Designing a small binder against a peroxiredoxin

A phenylalanine on the last strand of the target lies in the middle of this site, among other nonpolar side chains and several arginines. The target is a peroxiredoxin from the bacterial candidate phyla, and the binder is a miniprotein of 94 residues. Every structure and outcome here is computed rather than measured, with effects on binding inferred from models of the complex.

Target sequence: MSGGAGVSGEAGSVPDTAPVVVLISADPRRSHRANEAMRIGLGVVAGENDVTFVLTGPGVHLLDADTDELVDGDDIARFRANLRALGIPFHVEADAIPSDADWNADRHEVVPITRERIAELVRQGRRFLAF

Starting binder: SEIEEFAEELAERLKELFGIDVVIEVDDEDELAVLSSDDWTLYISYEGDTYIVKLTDDKEAPPDDIPEEDFLFEAYVEDVEELIEYFKWKIKAQ

Predicted structure:
């Protein structure tokens, strides 16, 4: 696993300033885990750590404009606004982006990435938090 | 128990998929499991319907003495296969 195989080589070489990677795959329309990821991730930011947010699969719905359809949507809207104010983008699995023109209609900063790039971000991070 | 079954299934999958051998210690009363490899330790707890999995490479520290920010990996999953998918992100990069 990444912890076992990668940690012996990667943990020793990863700088203390490398980002904490928060990967969100849980569907925020059905699960509290996406909101917990945002709360924990924003807490890491408040601790003066660099955070890279990655949205995969149904986790991309964190950026749905209609937050009333999301579990704890008011909190999600506030967390997204805080990240925008801090200039922190979302890295989004390109193949998971919905074709719906209303997705990310609020125009949060998005960096589309491949699954291979996600793996690189996870490997290069100081910590990996998965939701 | 749920936590024991999760831990045993995870150990089997780690061996099958990655060739990793682990030692399992289970405390059913507290719903805790510890899976130890040569290089790292996984601490697994079960709350509600969610397994919380935390990984450290500090083989010497007791789990209560490890600061939260020192866990290298943390995952919130409902089953072993979900956890394995997260492991593949790191393993594929290797």
């Amino acid at each position: 696993m990444s912890g076992g195989a990668g940690v012996s080589g990667e943990a020793g070489s990863v700088p203390d300033t490398a980002p904490v990677v928060v990967l969100i795959s849980a569907d925020p329309r059905r699960s509290h885990r996406a909101n917990e990821a945002m709360r924990i991730g924003l807490g890491v930011v408040a601790g003066e750590n660099d955070v890279t947010f990655v949205l995969t699969g149904p986790g991309v719905h964190l950026l749905d404009a209609d937050t009333d359809e999301l579990v704890d949507g008011d909190d999600i809207a506030r967390f997204r606004a805080n990240l925008r104010a801090l200039g922190i983008p979302f890295h989004v699995e390109a193949d998971a982006i919905p074709s719906d023109a209303d997705w990310n209609a609020d125009r949060h900063e998005v960096v589309p990435i491949t699954r291979e790039r996600i793996a690189e971000l996870v490997r290069q991070g100081r910590r990996f938090l998965a939701f | 128990s749920e936590i024991e079954e999760f831990a045993e299934e995870l150990a089997e999958r780690l061996k099958e998929l990655f060739g990793i051998d682990v030692v399992i210690e289970v405390d059913d009363e507290d719903e805790l499991a510890v899976l130890s490899s040569d290089d790292w330790t996984l601490y697994i707890s079960y709350e509600g319907d969610t397994y919380i999995v935390k990984l450290t490479d500090d083989k010497e520290a007791p789990p209560d003495d490890i600061p939260e920010e020192d866990f290298l990996f943390e995952a919130y999953v409902e089953d072993v296969e979900e956890l394995i998918e997260y492991f593949k992100w790191k393993i594929k990069a290797q």

The binder's fifth strand pairs with the target strand through backbone hydrogen bonds to Phe128 and Ala130. The loop before it meets target Arg127, and the binder's second helix lies across target Leu23, Ser25 and the helix from Arg115 to Arg123. Each round mutates the parent, meaning the best binder so far.

Round 1. What happens with isoleucine in place of Glu68 and lysine in place of Glu69? Both loop glutamates hydrogen-bond through their backbones to target Arg127.

Prediction: The variant binds worse, and the parent stays. Neither new residue holds a steady contact. Although the lost bonds involve backbone, the acidic side chains may help keep this loop near the arginine.

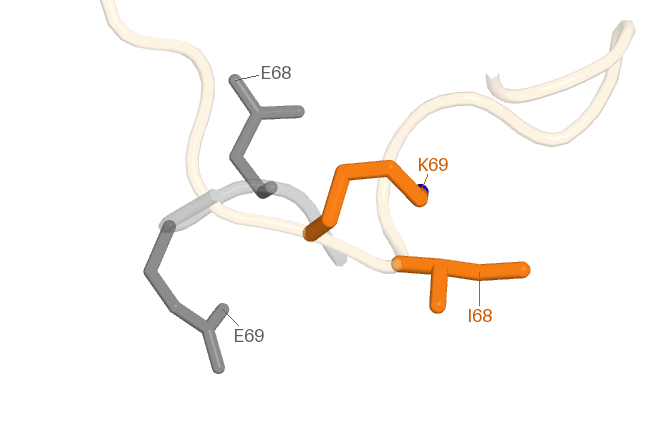
Isoleucine 68 and lysine 69, with the old binder overlaid on the new pose and no target residue near enough to draw; close-ups show old side chains gray, new ones orange and target residues blue. Here and below, any dashes link polar atoms that lie close in one sampled model; the description keeps to bonds found in a majority of the models.

Round 2. How does the binder fare with tyrosine in place of Trp89 and leucine in place of Lys90? On the second helix, the tryptophan rests against target Leu23, Arg115, Ile118 and Ala119. The lysine lies on target Val122 and Phe128 and hydrogen-bonds to the Val122 backbone.

Prediction: This pair outperforms the parent in silico and is carried forward. In a shifted pose, Tyr89 keeps the tryptophan's partners, adds Val122 and Phe128, and hydrogen-bonds to Arg115 and, by its backbone, to Arg123. Leu90 keeps the packing without the hydrogen bond, and binder Glu85 gains a salt bridge to Arg115. Tyrosine plausibly suits a nonpolar patch with a polar rim, though either mutation could contribute.

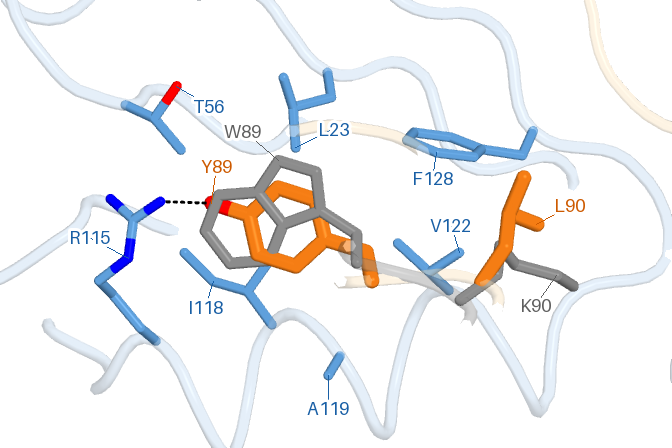
Tyrosine 89 and leucine 90 with target Leu23, Arg115, Ile118, Ala119, Val122 and Phe128.

Round 3. What about histidine in place of both Phe71 and Glu82? The loop phenylalanine's backbone bonds to target Arg127, and the helix glutamate forms a salt bridge with target Arg33.

Prediction: Binding is much worse. The pose moves, His71 only grazes Arg127, and His82 hydrogen-bonds to target Ser25. The Glu85 salt bridge also disappears, and new contacts from binder Thr50 and Phe73 apparently fail to compensate. A mostly neutral histidine is probably a poor substitute for an acid beside Arg33.

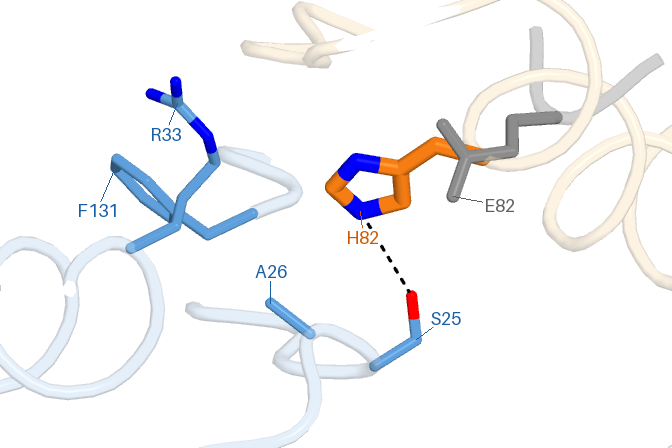
Histidine 82 with target Ser25, Ala26, Arg33 and Phe131.

Round 4. What follows from leucine in place of Phe73 and proline in place of Ala75? Both belong to the pairing strand, where Phe73 leans on target Phe128 and Ala75 brushes target Ala130.

Prediction: The variant underperforms badly in silico, with no reliable pose from which to read contacts. Proline lacks a backbone NH and may distort the strand, but losing the aromatic ring could matter too.

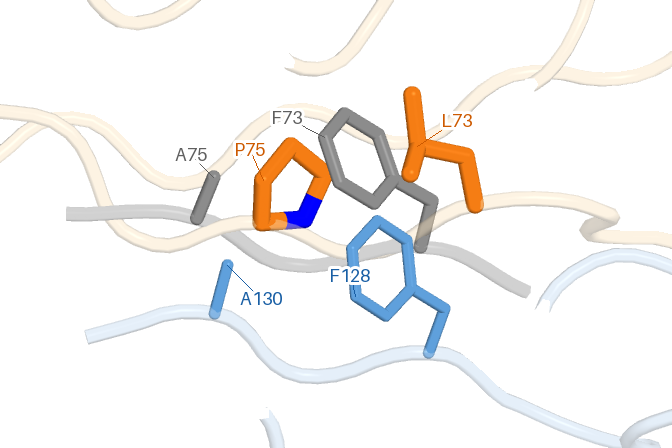
Leucine 73 and proline 75 with target Phe128 and Ala130.

Round 5. How do valine in place of Ile20 and tyrosine in place of Phe73 compare with the parent? Ile20, in a loop, just reaches target Ala5, while Phe73 contacts target Phe128.

Prediction: They bind far worse. Val20 has no lasting contact, Tyr73 still meets Phe128, and binder Tyr89 loses its contact with that ring. These small differences hardly explain so large a drop, although the added hydroxyl may fit poorly.

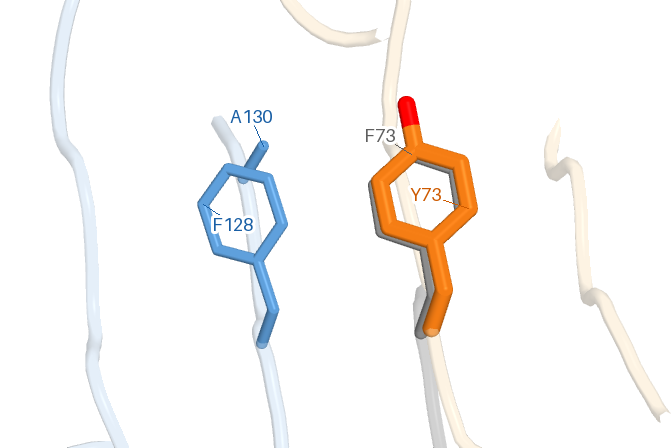
Tyrosine 73 with target Phe128 and Ala130.

Round 6. What is the effect of leucine in place of Lys59 and phenylalanine in place of Tyr86? The loop lysine has no stable target contact. The helix tyrosine sits against target Leu23, Phe128 and Ala130 and hydrogen-bonds to Ser25.

Prediction: The design binds better and becomes the parent. Phe86 nestles against Leu23, Ser25, Ala130 and Phe131, while Leu59 stays off the target and binder Leu90 loses touch with Val122. This largely nonpolar pocket may prefer a ring with no hydroxyl to bury, but an indirect effect of Leu59 cannot be excluded.

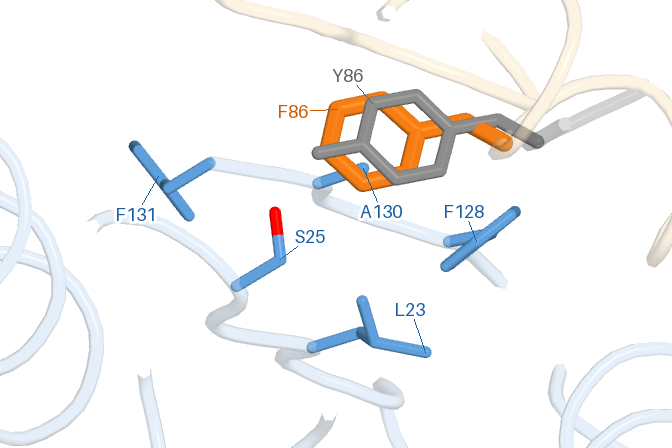
Phenylalanine 86 with target Leu23, Ser25, Phe128, Ala130 and Phe131.

Round 7. What comes of glutamate in place of Phe71 and isoleucine in place of Glu78? Phe71 offers its backbone to target Arg127, and Glu78, in another loop, skims target Arg33.

Prediction: The pair falls far below the parent in silico. Glu71 forms a salt bridge with Arg127, but the backbone bonds from positions 68, 69 and 71 vanish. Ile78 still only skims Arg33. The phenylalanine may help shape the loop in a way that a new charge pair cannot replace.

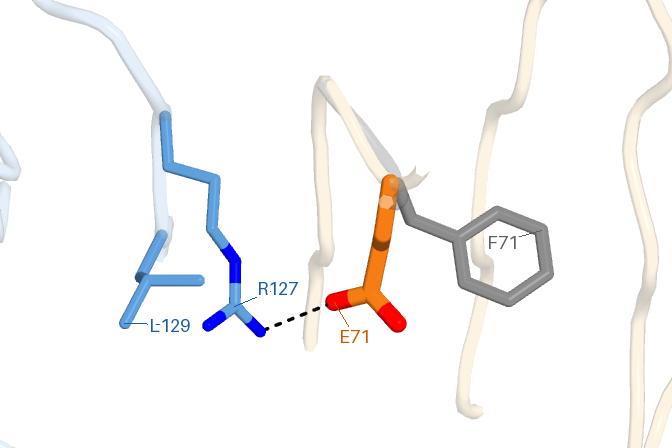
Glutamate 71 with target Arg127 and Leu129.

Round 8. Where do methionine in place of Leu72 and glycine in place of Tyr89 lead? Leu72 pairs by its backbone with target Phe128, and Tyr89 spans the patch between target Leu23 and the neighboring helix.

Prediction: Much worse binding results. Met72 keeps the strand pairing, but the pose shifts, Gly89 scarcely reaches Arg115, and binder Leu90 leaves Phe128. Glycine probably leaves the patch uncovered and may also loosen the binder's helix.

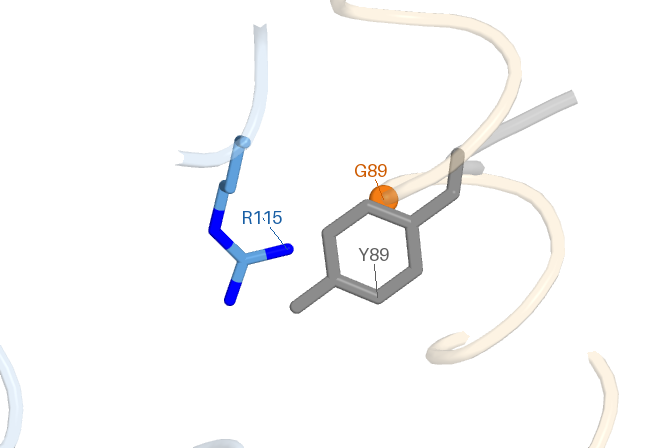
Glycine 89 with target Arg115, the old binder overlaid on the new pose.

Round 9. What happens with aspartate in place of Phe86 and arginine in place of Lys92? Phe86 fills the pocket at target Leu23, Ser25, Ala130 and Phe131, and Lys92, in the terminal loop, rests on target Arg123.

Prediction: This variant underperforms in silico. Asp86 retains only Ala130, and Arg92 makes just glancing contact with Arg123. A short, charged side chain is likely a poor match for the nonpolar pocket.

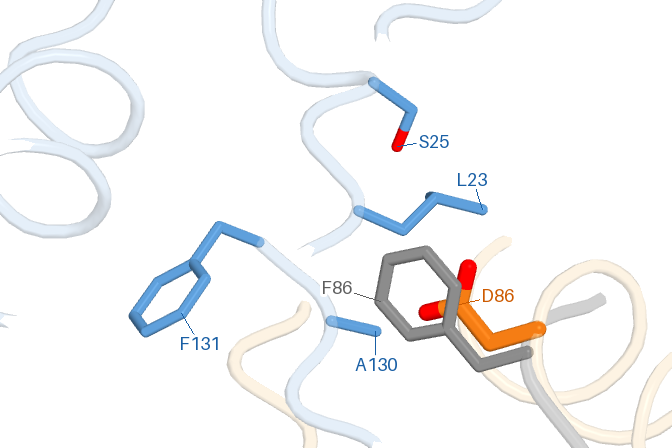
Aspartate 86 with target Leu23, Ser25, Ala130 and Phe131.

Round 10. How does the binder respond to glutamine in place of both Phe71 and Ile91? These loop residues hydrogen-bond through their backbones to target Arg127 and Arg123, respectively.

Prediction: It binds worse. Gln71 keeps its bond, but binder Glu69 loses its own, and Gln91 trades Arg123 for the backbone of target Gly4. Again the loop may be less well organized without Phe71, though the mutations are not tested separately.

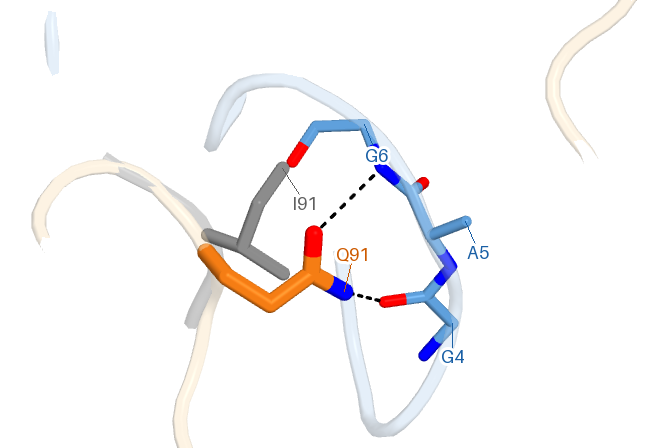
Glutamine 91 with target Gly4, Ala5 and Gly6.

Round 11. What about leucine in place of Tyr76 and asparagine in place of Phe86? The strand tyrosine pairs with target Ala130 and lies against Phe131, while Phe86 occupies the adjoining pocket.

Prediction: The parent stays ahead, as the variant binds worse. Leu76 preserves both contacts and adds a backbone bond to target Arg33. Asn86 touches Phe128 and Ala130 but gives up Leu23, Ser25 and Phe131. Since a neutral amide also fares poorly, the pocket probably needs nonpolar bulk.

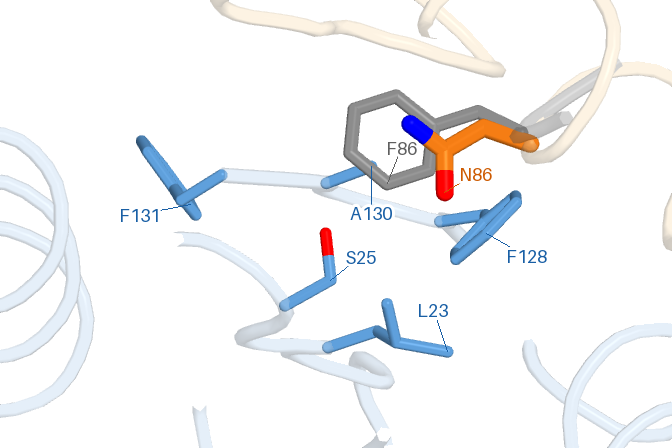
Asparagine 86 with target Leu23, Ser25, Phe128, Ala130 and Phe131.

Round 12. What follows from arginine in place of both Lys88 and Ala93? Near the binder's end, each lightly touches target Arg123.

Prediction: The two designs perform about equally in silico, and the parent is kept. Neither arginine settles on the target, which suggests that these positions are peripheral.

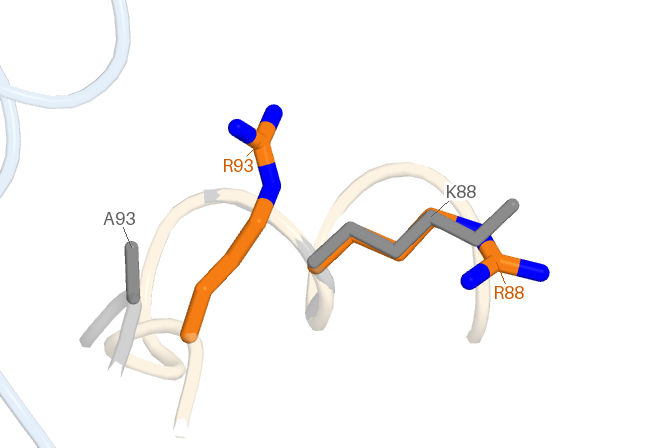
Arginines 88 and 93, with no target residue near enough to draw.

Round 13. What is the effect of aspartate in place of both Phe73 and Tyr76? These strand aromatics contact target Phe128 and Phe131, respectively, and Tyr76 also pairs with Ala130.

Prediction: Binding is far worse, and the model finds no trustworthy arrangement. Aspartate favors strands poorly and cannot replace aromatic packing, so both the strand and its contacts may suffer.

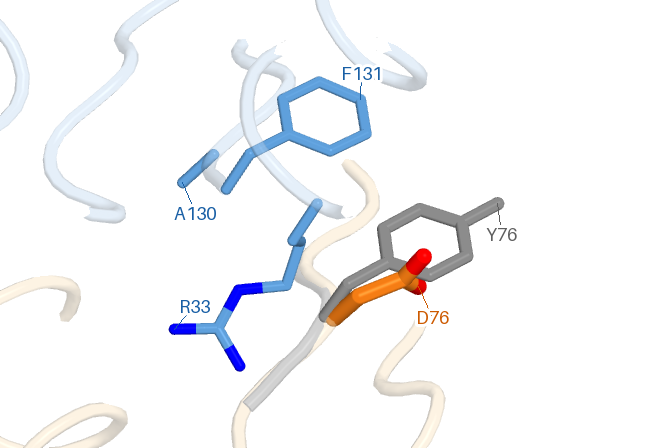
Aspartate 76 with target Arg33, Ala130 and Phe131, the variant overlaid on the parent's pose.

Round 14. How do glutamate in place of Phe73 and leucine in place of Tyr89 fare? Both rings touch target Phe128, and Tyr89 also covers Leu23 and the target helix.

Prediction: They underperform by a wide margin in silico. In a shifted pose, Glu73 still touches Phe128, but Leu89 holds only Ile118 and makes none of the tyrosine's hydrogen bonds. Leucine seems too small for the patch, and the charge beside Phe128 may add to the cost.

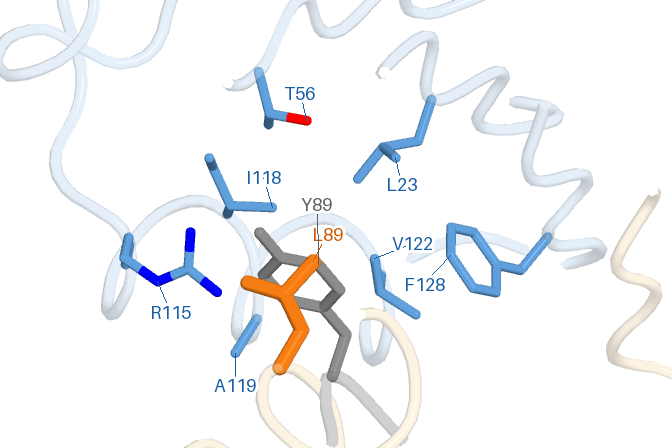
Leucine 89 with target Leu23, Thr56, Arg115, Ile118, Ala119, Val122 and Phe128.

Round 15. What comes of aspartate in place of Glu68 and phenylalanine in place of Glu82? Glu68 bonds by its backbone to target Arg127, and Glu82 pairs with the charge of target Arg33.

Prediction: The variant binds much worse, and its pose is too uncertain to interpret. Removing the acid opposite Arg33 is a plausible cause, as in round 3, though the shorter side chain at 68 may contribute.

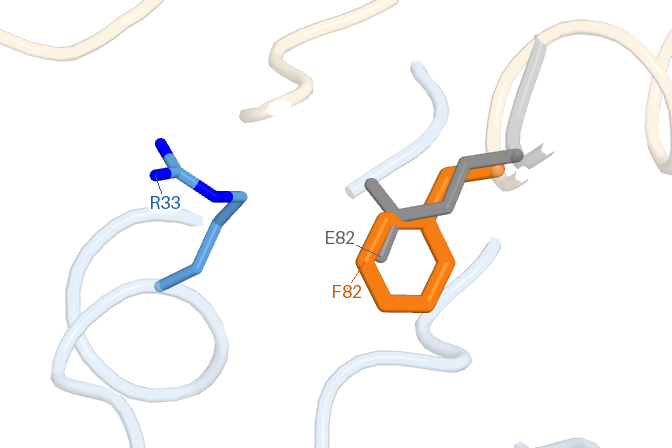
Phenylalanine 82 with target Arg33.

Round 16. What happens with leucine in place of Glu74 and glutamate in place of Lys92? Glu74 forms a salt bridge with target Arg127 and pairs by its backbone with Phe128 and Ala130. Lys92 lies against target Arg123.

Prediction: The design underperforms its parent in silico. The pose shifts, and Leu74 keeps the strand pairing while gaining target Leu129 and Phe131. However, the salt bridge goes, along with the bonds from binder Glu68 and Phe71 to Arg127, and Glu92 finds no steady partner. Glu74 may hold the arginine where the loop can reach it.

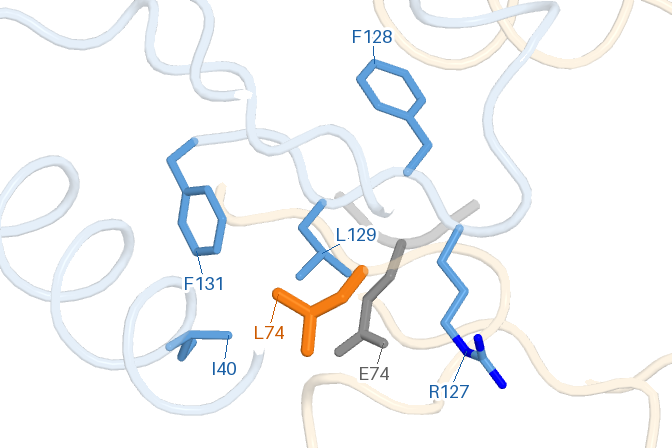
Leucine 74 with target Ile40, Arg127, Phe128, Leu129 and Phe131.

The best design overall comes from round 6 and carries Leu59, Phe86, Tyr89 and Leu90. It is predicted to bind far better than the starting design, with a confidently modelled interface.

Final binder: SEIEEFAEELAERLKELFGIDVVIEVDDEDELAVLSSDDWTLYISYEGDTYIVKLTDDLEAPPDDIPEEDFLFEAYVEDVEELIEFFKYLIKAQ

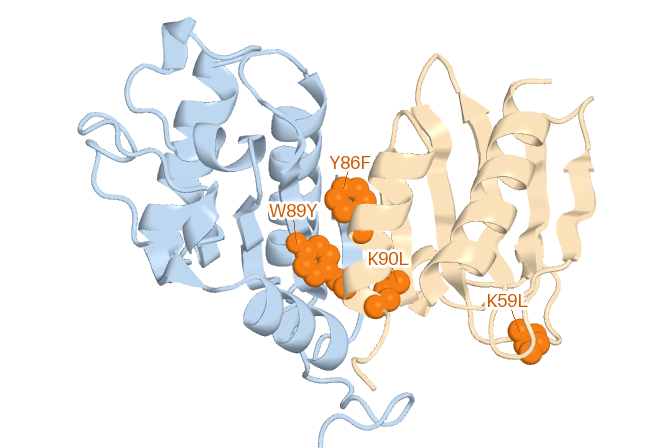
The final complex, with the target pale blue, the binder pale orange and side chains that differ from the start as orange spheres.

Because mutations come in pairs, preferences at single positions remain inferences. The predictions favor an intact binder strand from 72 to 76, paired with target Phe128 and Ala130, with phenylalanine at 73. On the helix they favor phenylalanine at 86 in the pocket by target Leu23, tyrosine at 89 against the target helix, and leucine at 90 beside Phe128. Around this core, they favor glutamates at binder positions 74, 82 and 85, facing target Arg127, Arg33 and Arg115. The loop that meets Arg127 does best with Glu68, Glu69 and Phe71 retained, while positions 88 and 93 appear tolerant. The models argue against proline or aspartate in the pairing strand, small polar residues at 86, smaller side chains at 89, and giving up the acids that face Arg33 and Arg127.